Biochemist: The target is a phosphopantetheine attachment site family protein: MTTAINTLELLRKEAAKILNIEAVESNVGLGELGIDSLNVVELIVFCEQLYGSIDPEQLNITQYTTLEQLDAQLHEQQTA

The starting antibody Fv, numbered sequentially along each chain, is: VH: QITLKESGPTLVKPTQTLTLTCTFSGFSLSTGVIRFSWIRQPPGKALEWLASIYRYDYKTYNPSLKSRLTVTKDTSKNQVVLTMTNMDPVDTATYYCARDSTIDPGYWGQGTLVTVSS VL: DIQMTQSPSSLSTSVGDRVTITCRASQDISGWLAWYQQKPGKAPKLLIYDANKLKSGVASRFSGSGSGTDFTFTISSLQPEDVATYFCQQNHSYPLTFGQGTKLEIK

Predicted starting complex, target first:
């Protein structure tokens, strides 16, 4: 296999699964996608499974956070 | 240092099932996104991706071969296993396992040539 | 499926020359592209990932650029040990796909 993993696509697929729809846009805020405070917990649990270990307290997640921004925050934790 | 090594039969008869094992070492499985992939290369031809499996057990398969492929892992043994059913002479190729991650990508085993012949 | 087309299919140049290889994707793949080097009888070796990021331990004469559908791989000054076949590979969408390769030789 190849290079850096397209982790954004994995986040998009999981968000779509959580919302029970076919696809989601990666540049739209979580609130606009329909992800609420309970769904975001499911998404964070997925991120913990995907990365093995993350620090949720260092994630800046609001209704305005996009999947692209979440992906970037997760990558920043990996380089620290 | 990160290593991967493919093992399994080098000669298989048509219709038989091929099972290949990738044994890996030299890295932690506790951090970063980790994905193992199986890729093959027929002699003198381009690489073809077969399947991938993530540490969190998500699996993806080449749709042209999906009915013939199964990928599994056993993290206690540091192994990823590919099973490919109904082998045919056109499946003769060097089979590679590879490991990718968000931290340090791009590690491949040396490959193993599998010849499918009567 | 995303098709990857490389150009040229083969190239013969002199030591010290600048080498340029291009790769075109049939669909937008953003920056999810890798470049590999493969020598006969050996596994592919990753050189560049995410279009322009050099893998650790790889010589700085190798570089990559591009985004979207058009990508370029460059060797700034060809060395004898760079004789190989070079492949691009997209990592945007499954199935993962590879270019057909560019065979690089020295005159």
């Amino acid at each position: 296999m190849t290079t850096a993993i397209n982790t954004l696509e994995l986040l998009r697929k999981e968000a779509a699964k959580i919302l029970n729809i076919e696809a989601v846009e990666s540049n739209v805020g979580l609130g606009e996608l329909g992800i609420d405070s309970l769904n975001v917990v499911e998404l964070i649990v997925f991120c913990e499974q995907l990365y093995g270990s993350i620090d949720p307290e260092q994630l800046n997640i609001t209704q305005y956070t996009t999947l692209e921004q979440l992906d970037a925050q997760l990558h920043e934790q990996q380089t620290a | 240092q990160i290593t991967l090594k493919e093992s399994g039969p080098t000669l298989v008869k048509p219709t038989q099932t091929l099972t290949l094992t990738c044994t890996f070492s030299g890295f932690s499985l506790s951090t970063g996104v980790i994905r193992f992939s199986w890729i093959r290369q027929p002699p003198g031809k381009a690489l073809e991706w077969l399947a991938s499996i993530y540490r969190y057990d998500y699996k993806t398969y080449n749709p042209s071969l999906k009915s013939r492929l199964t990928v599994t892992k056993d993290t206690s043994k540091n192994q990823v296993v590919l099973t490919m059913t109904n082998m045919d002479p056109v499946d003769t190729a060097t089979y590679y396992c590879a490991r990718d991650s968000t931290i340090d990508p791009g590690y491949w085993g040396q490959g193993t040539l599998v010849t499918v012949s009567s | 499926d995303i098709q990857m087309t490389q150009s040229p299919s083969s190239l013969s140049t002199s030591v010290g020359d600048r080498v340029t290889i291009t790769c075109r994707a049939s669909q937008d793949i953003s920056g999810w592209l890798a470049w590999y080097q493969q020598k006969p009888g050996k596994a592919p070796k990753l050189l560049i990932y995410d279009a322009n990021k050099l893998k650790s331990g790889v010589a700085s004469r190798f570089s990559g650029s591009g985004s979207g559908t058009d990508f370029t791989f460059t060797i700034s000054s060809l060395q004898p040990e760079d004789v190989a076949t070079y492949f691009c590979q997209q990592n945007h969408s499954y199935p993962l796909t590879f270019g057909q390769g560019t065979k690089l030789e020295i005159k």

Structural biologist: All structures here, and all judgments of whether a change helps, harms or preserves binding, are computed rather than measured.

Biochemist: What happens with VH V33W and VH R55Y together?

Structural biologist: The variant ranks worse than the start, so neither is kept. VH Val33 originally nestles against target Ile5, Thr7, Leu50 and Tyr51, while VH Arg55 hydrogen-bonds to the backbone of the last two. The variant cannot be placed reliably. Crowding by tryptophan or loss of arginine's bonds could each be responsible.

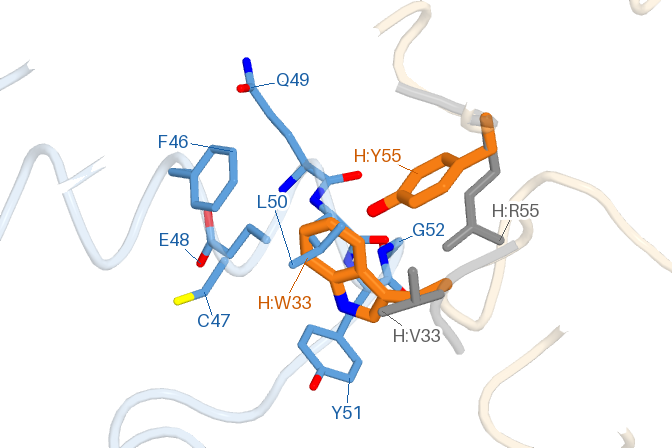
VH V33W and R55Y are overlaid on the earlier pose near target Leu50 and Tyr51, with old side chains gray, new ones orange and target residues blue. Only one of the repeated predictions is pictured each time, with dashes for its possible hydrogen bonds; a bond that most other predictions lack is treated as absent in the text.

Biochemist: And VH R35L with VH Y58N?

Structural biologist: This pair is predicted to diminish binding, and the start stays the current lead. There, VH Arg35 lies against target Ile5 and VH Tyr58 hydrogen-bonds to target Lys13. Shorter side chains might not reach those partners, but the new arrangement is too uncertain to tell.

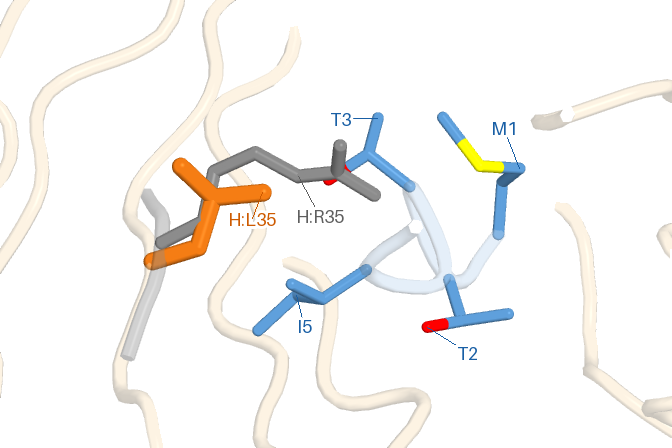
VH R35L is shown with target Met1, Thr2, Thr3 and Ile5.

Biochemist: What about VL G31Y, in CDR-L1?

Structural biologist: It ranks better and becomes the current lead. Neither the glycine nor the tyrosine makes a consistent contact with the target at this stage, so direct contacts do not explain the gain.

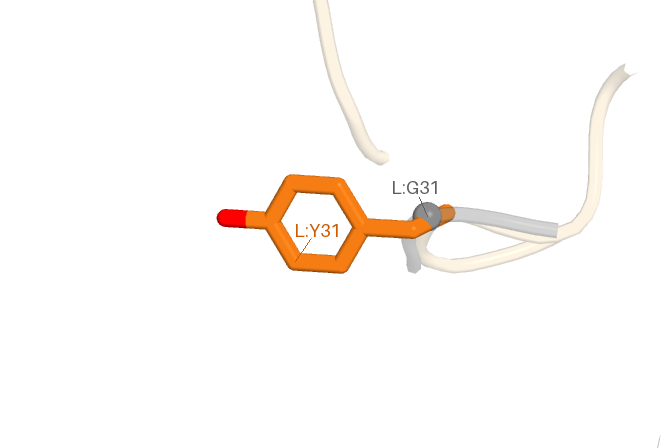
VL G31Y is shown with no target residue close enough to draw.

Biochemist: How does VL N91D fare in CDR-L3?

Structural biologist: Predicted binding is about unchanged, so asparagine stays. VL Asn91 hydrogen-bonds to the backbone of target Ala4, whereas aspartate, which lacks the amide donor, only grazes target Ala4, Ile5 and Asn6. Elsewhere, VL Tyr49 gains contact with target Ala4, and VH Arg55 loses its bond to the backbone of target Tyr51.

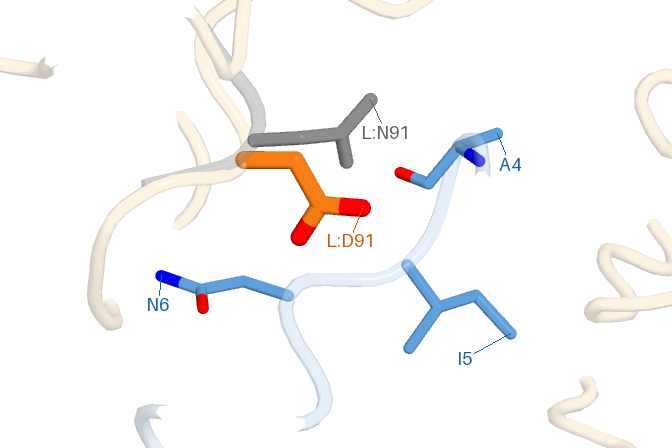
VL N91D is shown beside target Ala4, Ile5 and Asn6.

Biochemist: What does VH I103E do in CDR-H3?

Structural biologist: It ranks about the same and is not carried forward. The isoleucine only brushes target Gln78, and glutamate finds no lasting partner, suggesting a peripheral position. Around target Leu50 and Tyr51, other VH contacts are both gained and lost.

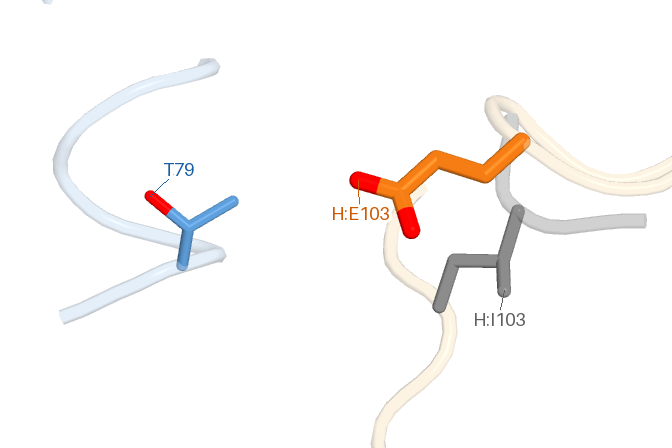
VH I103E is shown near target Thr79, with the old binder overlaid on the new pose.

Biochemist: And VL W32F, in CDR-L1?

Structural biologist: By the model, this variant is more likely to bind, and it becomes the current lead. Tryptophan touches target Thr3, Ile5 and Asn6, while phenylalanine keeps the latter two. A smaller aromatic ring seems sufficient here, although no new contact accounts for the improvement.

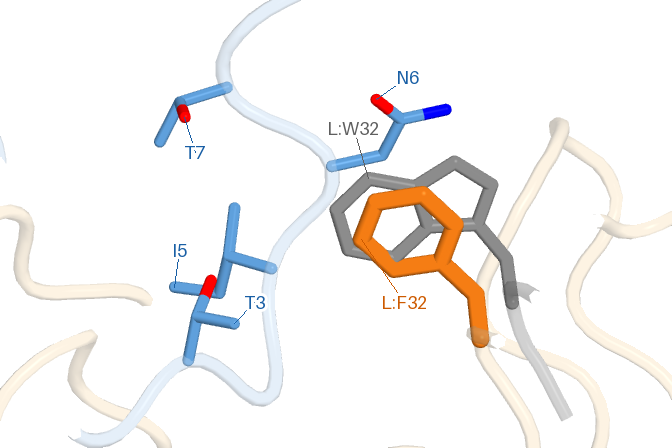
VL W32F is shown with target Thr3, Ile5, Asn6 and Thr7.

Biochemist: What comes of VL D50N, in CDR-L2?

Structural biologist: It is predicted to bind far worse and is dropped. VL Asp50 rests against target Thr3, and with asparagine the model finds no dependable placement. The two side chains are similar in size, so the carboxylate's charge or its ability to accept hydrogen bonds probably matters.

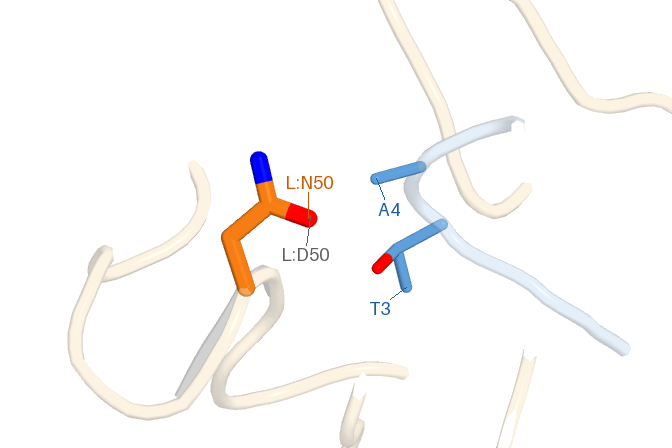
VL D50N is shown near target Thr3 and Ala4.

Biochemist: How about VH T102L together with VL Y94D?

Structural biologist: The pair is predicted to boost binding, and both enter the current lead. VH Thr102 hydrogen-bonds to target Gln78 and, through its backbone, to target Thr2. Leucine instead fits against target Thr3, Tyr51, His75 and Gln78, trading polar bonds for broader packing. VL position 94 has no persistent contact before or after, and some contacts elsewhere disappear, including that of VL Phe32 with target Ile5. This variant alone cannot divide the credit.

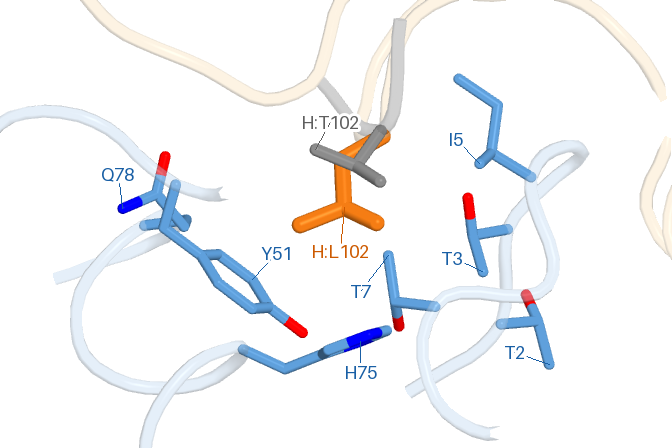
VH T102L is shown among target Thr3, Tyr51, His75 and Gln78.

Biochemist: What of VH Y58L with VL F32Y?

Structural biologist: The ranking hardly moves, and neither is adopted. VH Tyr58 now leans on target Leu10, which leucine scarcely reaches. VL Tyr32 keeps the ring's contact with target Asn6 and adds a hydrogen bond to it. A loss and a gain may cancel, or both may be unimportant.

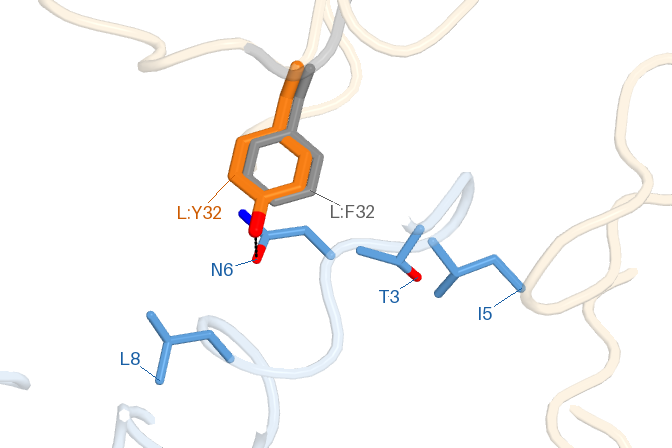
VL F32Y is shown with target Thr3, Ile5, Asn6 and Leu8.

Biochemist: And VH L102T, which restores the threonine?

Structural biologist: That ranks worse, so leucine stays. Of leucine's partners, threonine retains only target His75, and VH Tyr58 also loses target Leu10. Because VL Asp94 is still present, this isolates a contribution from leucine, probably through its larger nonpolar surface.

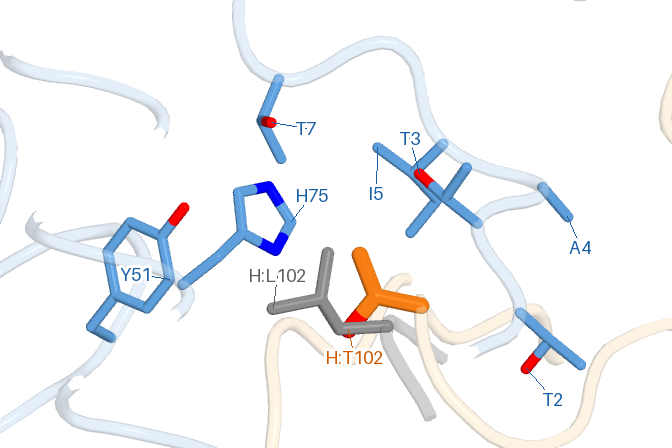
VH L102T is shown near target Thr3, Tyr51 and His75.

Biochemist: What happens with VH Y58T and VH S101D?

Structural biologist: The variant is far less likely to bind, by the model, and both are discarded. VH position 58 exchanges packing against target Leu10 for a hydrogen bond to the backbone of target Gln49. VH position 101 skims target Ala4 and Ile5 either way. VH Val33 also loses target Leu50, and VL Asp50 loses target Thr2. The missing ring, the added charge or both could be at fault.

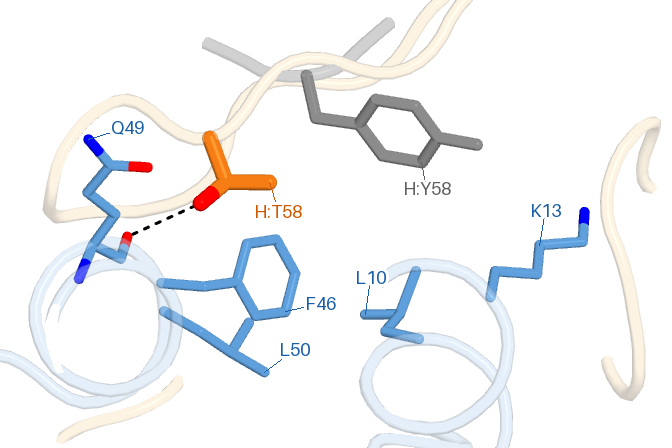
VH Y58T is shown with target Leu10, Lys13, Phe46, Gln49 and Leu50.

Biochemist: How does VL K53Y do in CDR-L2?

Structural biologist: It is predicted to bind worse, so lysine remains. Both side chains touch target Thr2, while VH Tyr58 loses its contact with target Leu10. Lysine's charge or flexibility may suit this polar spot, but the local contacts do not settle it.

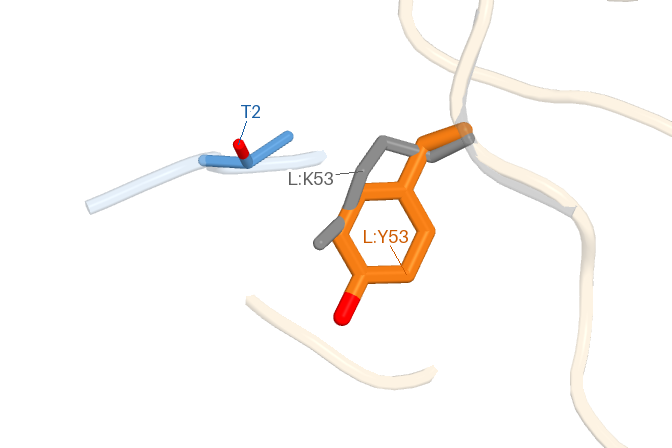
VL K53Y is shown beside target Thr2, with the old binder overlaid on the new pose.

Biochemist: And VH R35F, in CDR-H1?

Structural biologist: It ranks far worse and is set aside. Phenylalanine still meets target Ile5, as arginine does, but VH Asp100 loses that residue, VH Leu102 loses target Thr3 and VL Asp50 loses target Thr2. New contacts from VL Phe32 to target Ile5 and VL Asp94 to target Lys13 do not compensate. Arginine may organize the surrounding loops in a way that nonpolar residues cannot, which would also fit the earlier leucine variant.

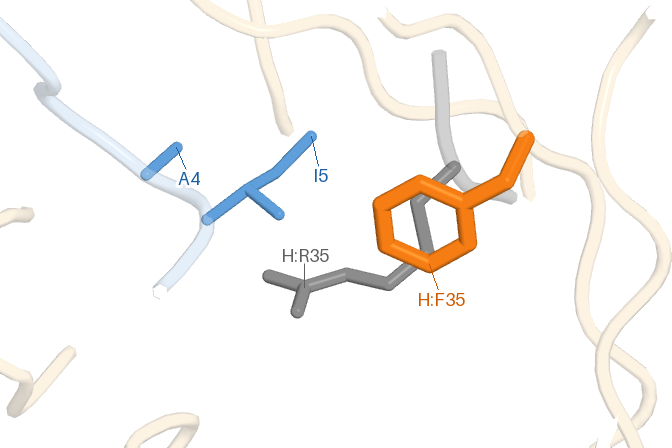
VH R35F is shown with target Ala4 and Ile5.

Biochemist: What about VH V33T, in the same loop?

Structural biologist: This replacement is predicted to diminish binding sharply, so valine stays. Its close fit against target Ile5, Thr7, Leu50 and Tyr51 gives way to glancing contacts, and VH Tyr58 loses target Leu10. Threonine has nearly the same shape but swaps a methyl for a hydroxyl, which this largely hydrophobic patch probably accommodates poorly.

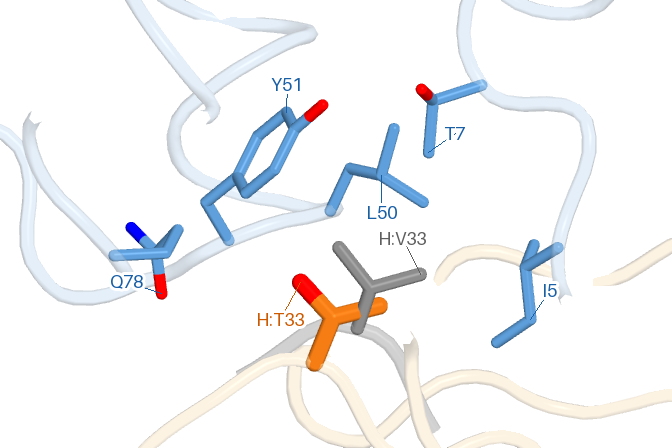
VH V33T is shown among target Ile5, Thr7, Leu50, Tyr51 and Gln78.

Biochemist: What does VH Y56I do in CDR-H2?

Structural biologist: The variant is predicted to bind better and becomes the current lead. Isoleucine keeps tyrosine's contacts with target Gln49 and Leu50 but gives up target Phe46. Meanwhile, VH Arg55 gains a hydrogen bond to the backbone of target Leu50, and VL Asp94 forms a salt bridge with target Lys13. The smaller hydrophobic side chain may let the surfaces settle together more closely.

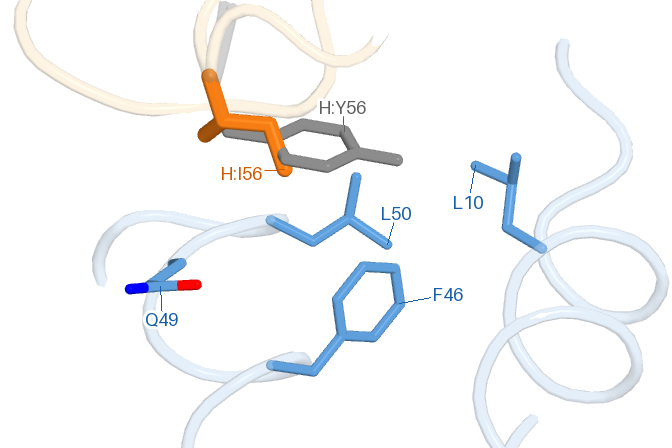
VH Y56I is shown near target Leu10, Phe46, Gln49 and Leu50.

Biochemist: And VL N91Q?

Structural biologist: It ranks about level with the current lead, which stands. The longer amide loses the hydrogen bond to the backbone of target Ala4 and only lightly touches target Ala4 and Asn6. As with aspartate, that bond appears dispensable.

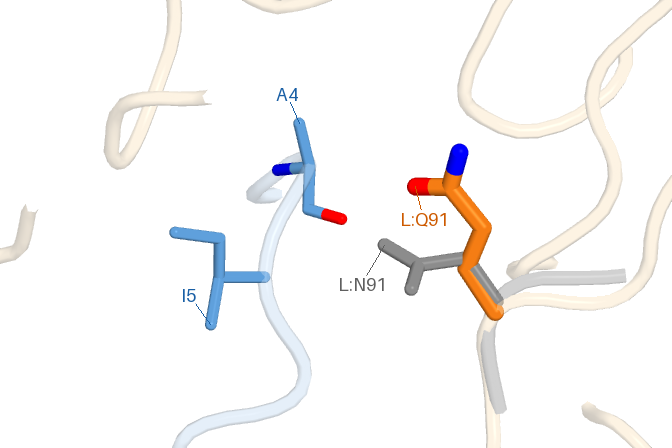
VL N91Q is shown beside target Ala4 and Ile5.

Biochemist: How does VH G32A fare in CDR-H1?

Structural biologist: By the model, it is much less likely to bind, and glycine is retained. The backbone of VH Gly32 hydrogen-bonds to that of target Tyr51, whereas alanine merely grazes target Leu50 and Tyr51. Bonds to the target backbone from VH Thr31, VH Leu102 and VL Tyr31 also vanish, despite some added packing elsewhere. Glycine probably permits a close approach or a loop shape that even a methyl group disrupts.

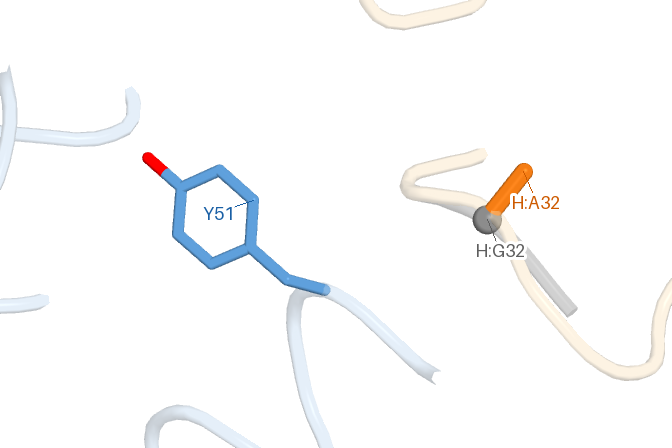
VH G32A is shown with target Tyr51.

Biochemist: Which design comes out best overall?

Structural biologist: The one carrying VH Y56I and T102L with VL G31Y, W32F and Y94D. It ranks far better than the start, and its interface is predicted with confidence: VH: QITLKESGPTLVKPTQTLTLTCTFSGFSLSTGVIRFSWIRQPPGKALEWLASIYRIDYKTYNPSLKSRLTVTKDTSKNQVVLTMTNMDPVDTATYYCARDSLIDPGYWGQGTLVTVSS VL: DIQMTQSPSSLSTSVGDRVTITCRASQDISYFLAWYQQKPGKAPKLLIYDANKLKSGVASRFSGSGSGTDFTFTISSLQPEDVATYFCQQNHSDPLTFGQGTKLEIK

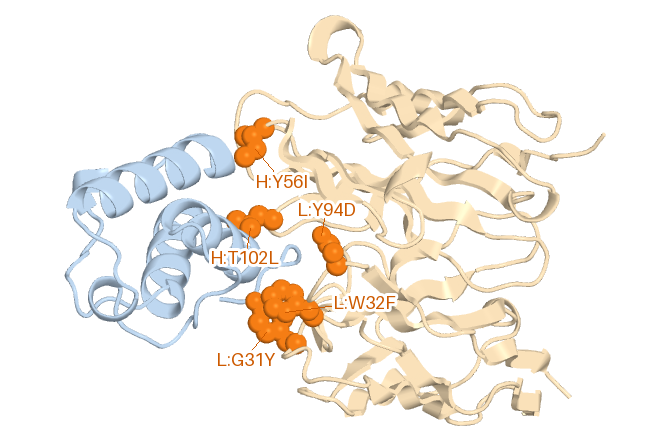
The whole final complex is shown with the target pale blue, the binder pale orange and side chains that differ from the start as orange spheres.

Biochemist: So what does this target want from a binder?

Structural biologist: The predictions favor compact hydrophobic side chains: VH Val33 against target Ile5, Leu50 and Tyr51, VH Ile56 against target Gln49 and Leu50, and VH Leu102 against target Thr3 and Gln78. They also favor VH Gly32 for backbone pairing with target Tyr51, and VH Arg35 beside target Ile5.

Along the target's N-terminal stretch, they favor VL Asp50 and Lys53, which end up hydrogen-bonded to target Thr2. Aromatic rings suit this region too, with VL Tyr31 reaching target Thr2 and Thr3 in the final model and VL Phe32 meeting target Asn6. VL Asp94 pairs with target Lys13 and VH Tyr58 covers target Leu10, though neither position is tested alone. VL position 91 and VH position 103 tolerate the replacements tried.

The changes to avoid, by these predictions, are added bulk at VH position 32, polarity at VH position 33, a nonpolar substitute for VH Arg35, and loss of the charged side chains at VL positions 50 and 53.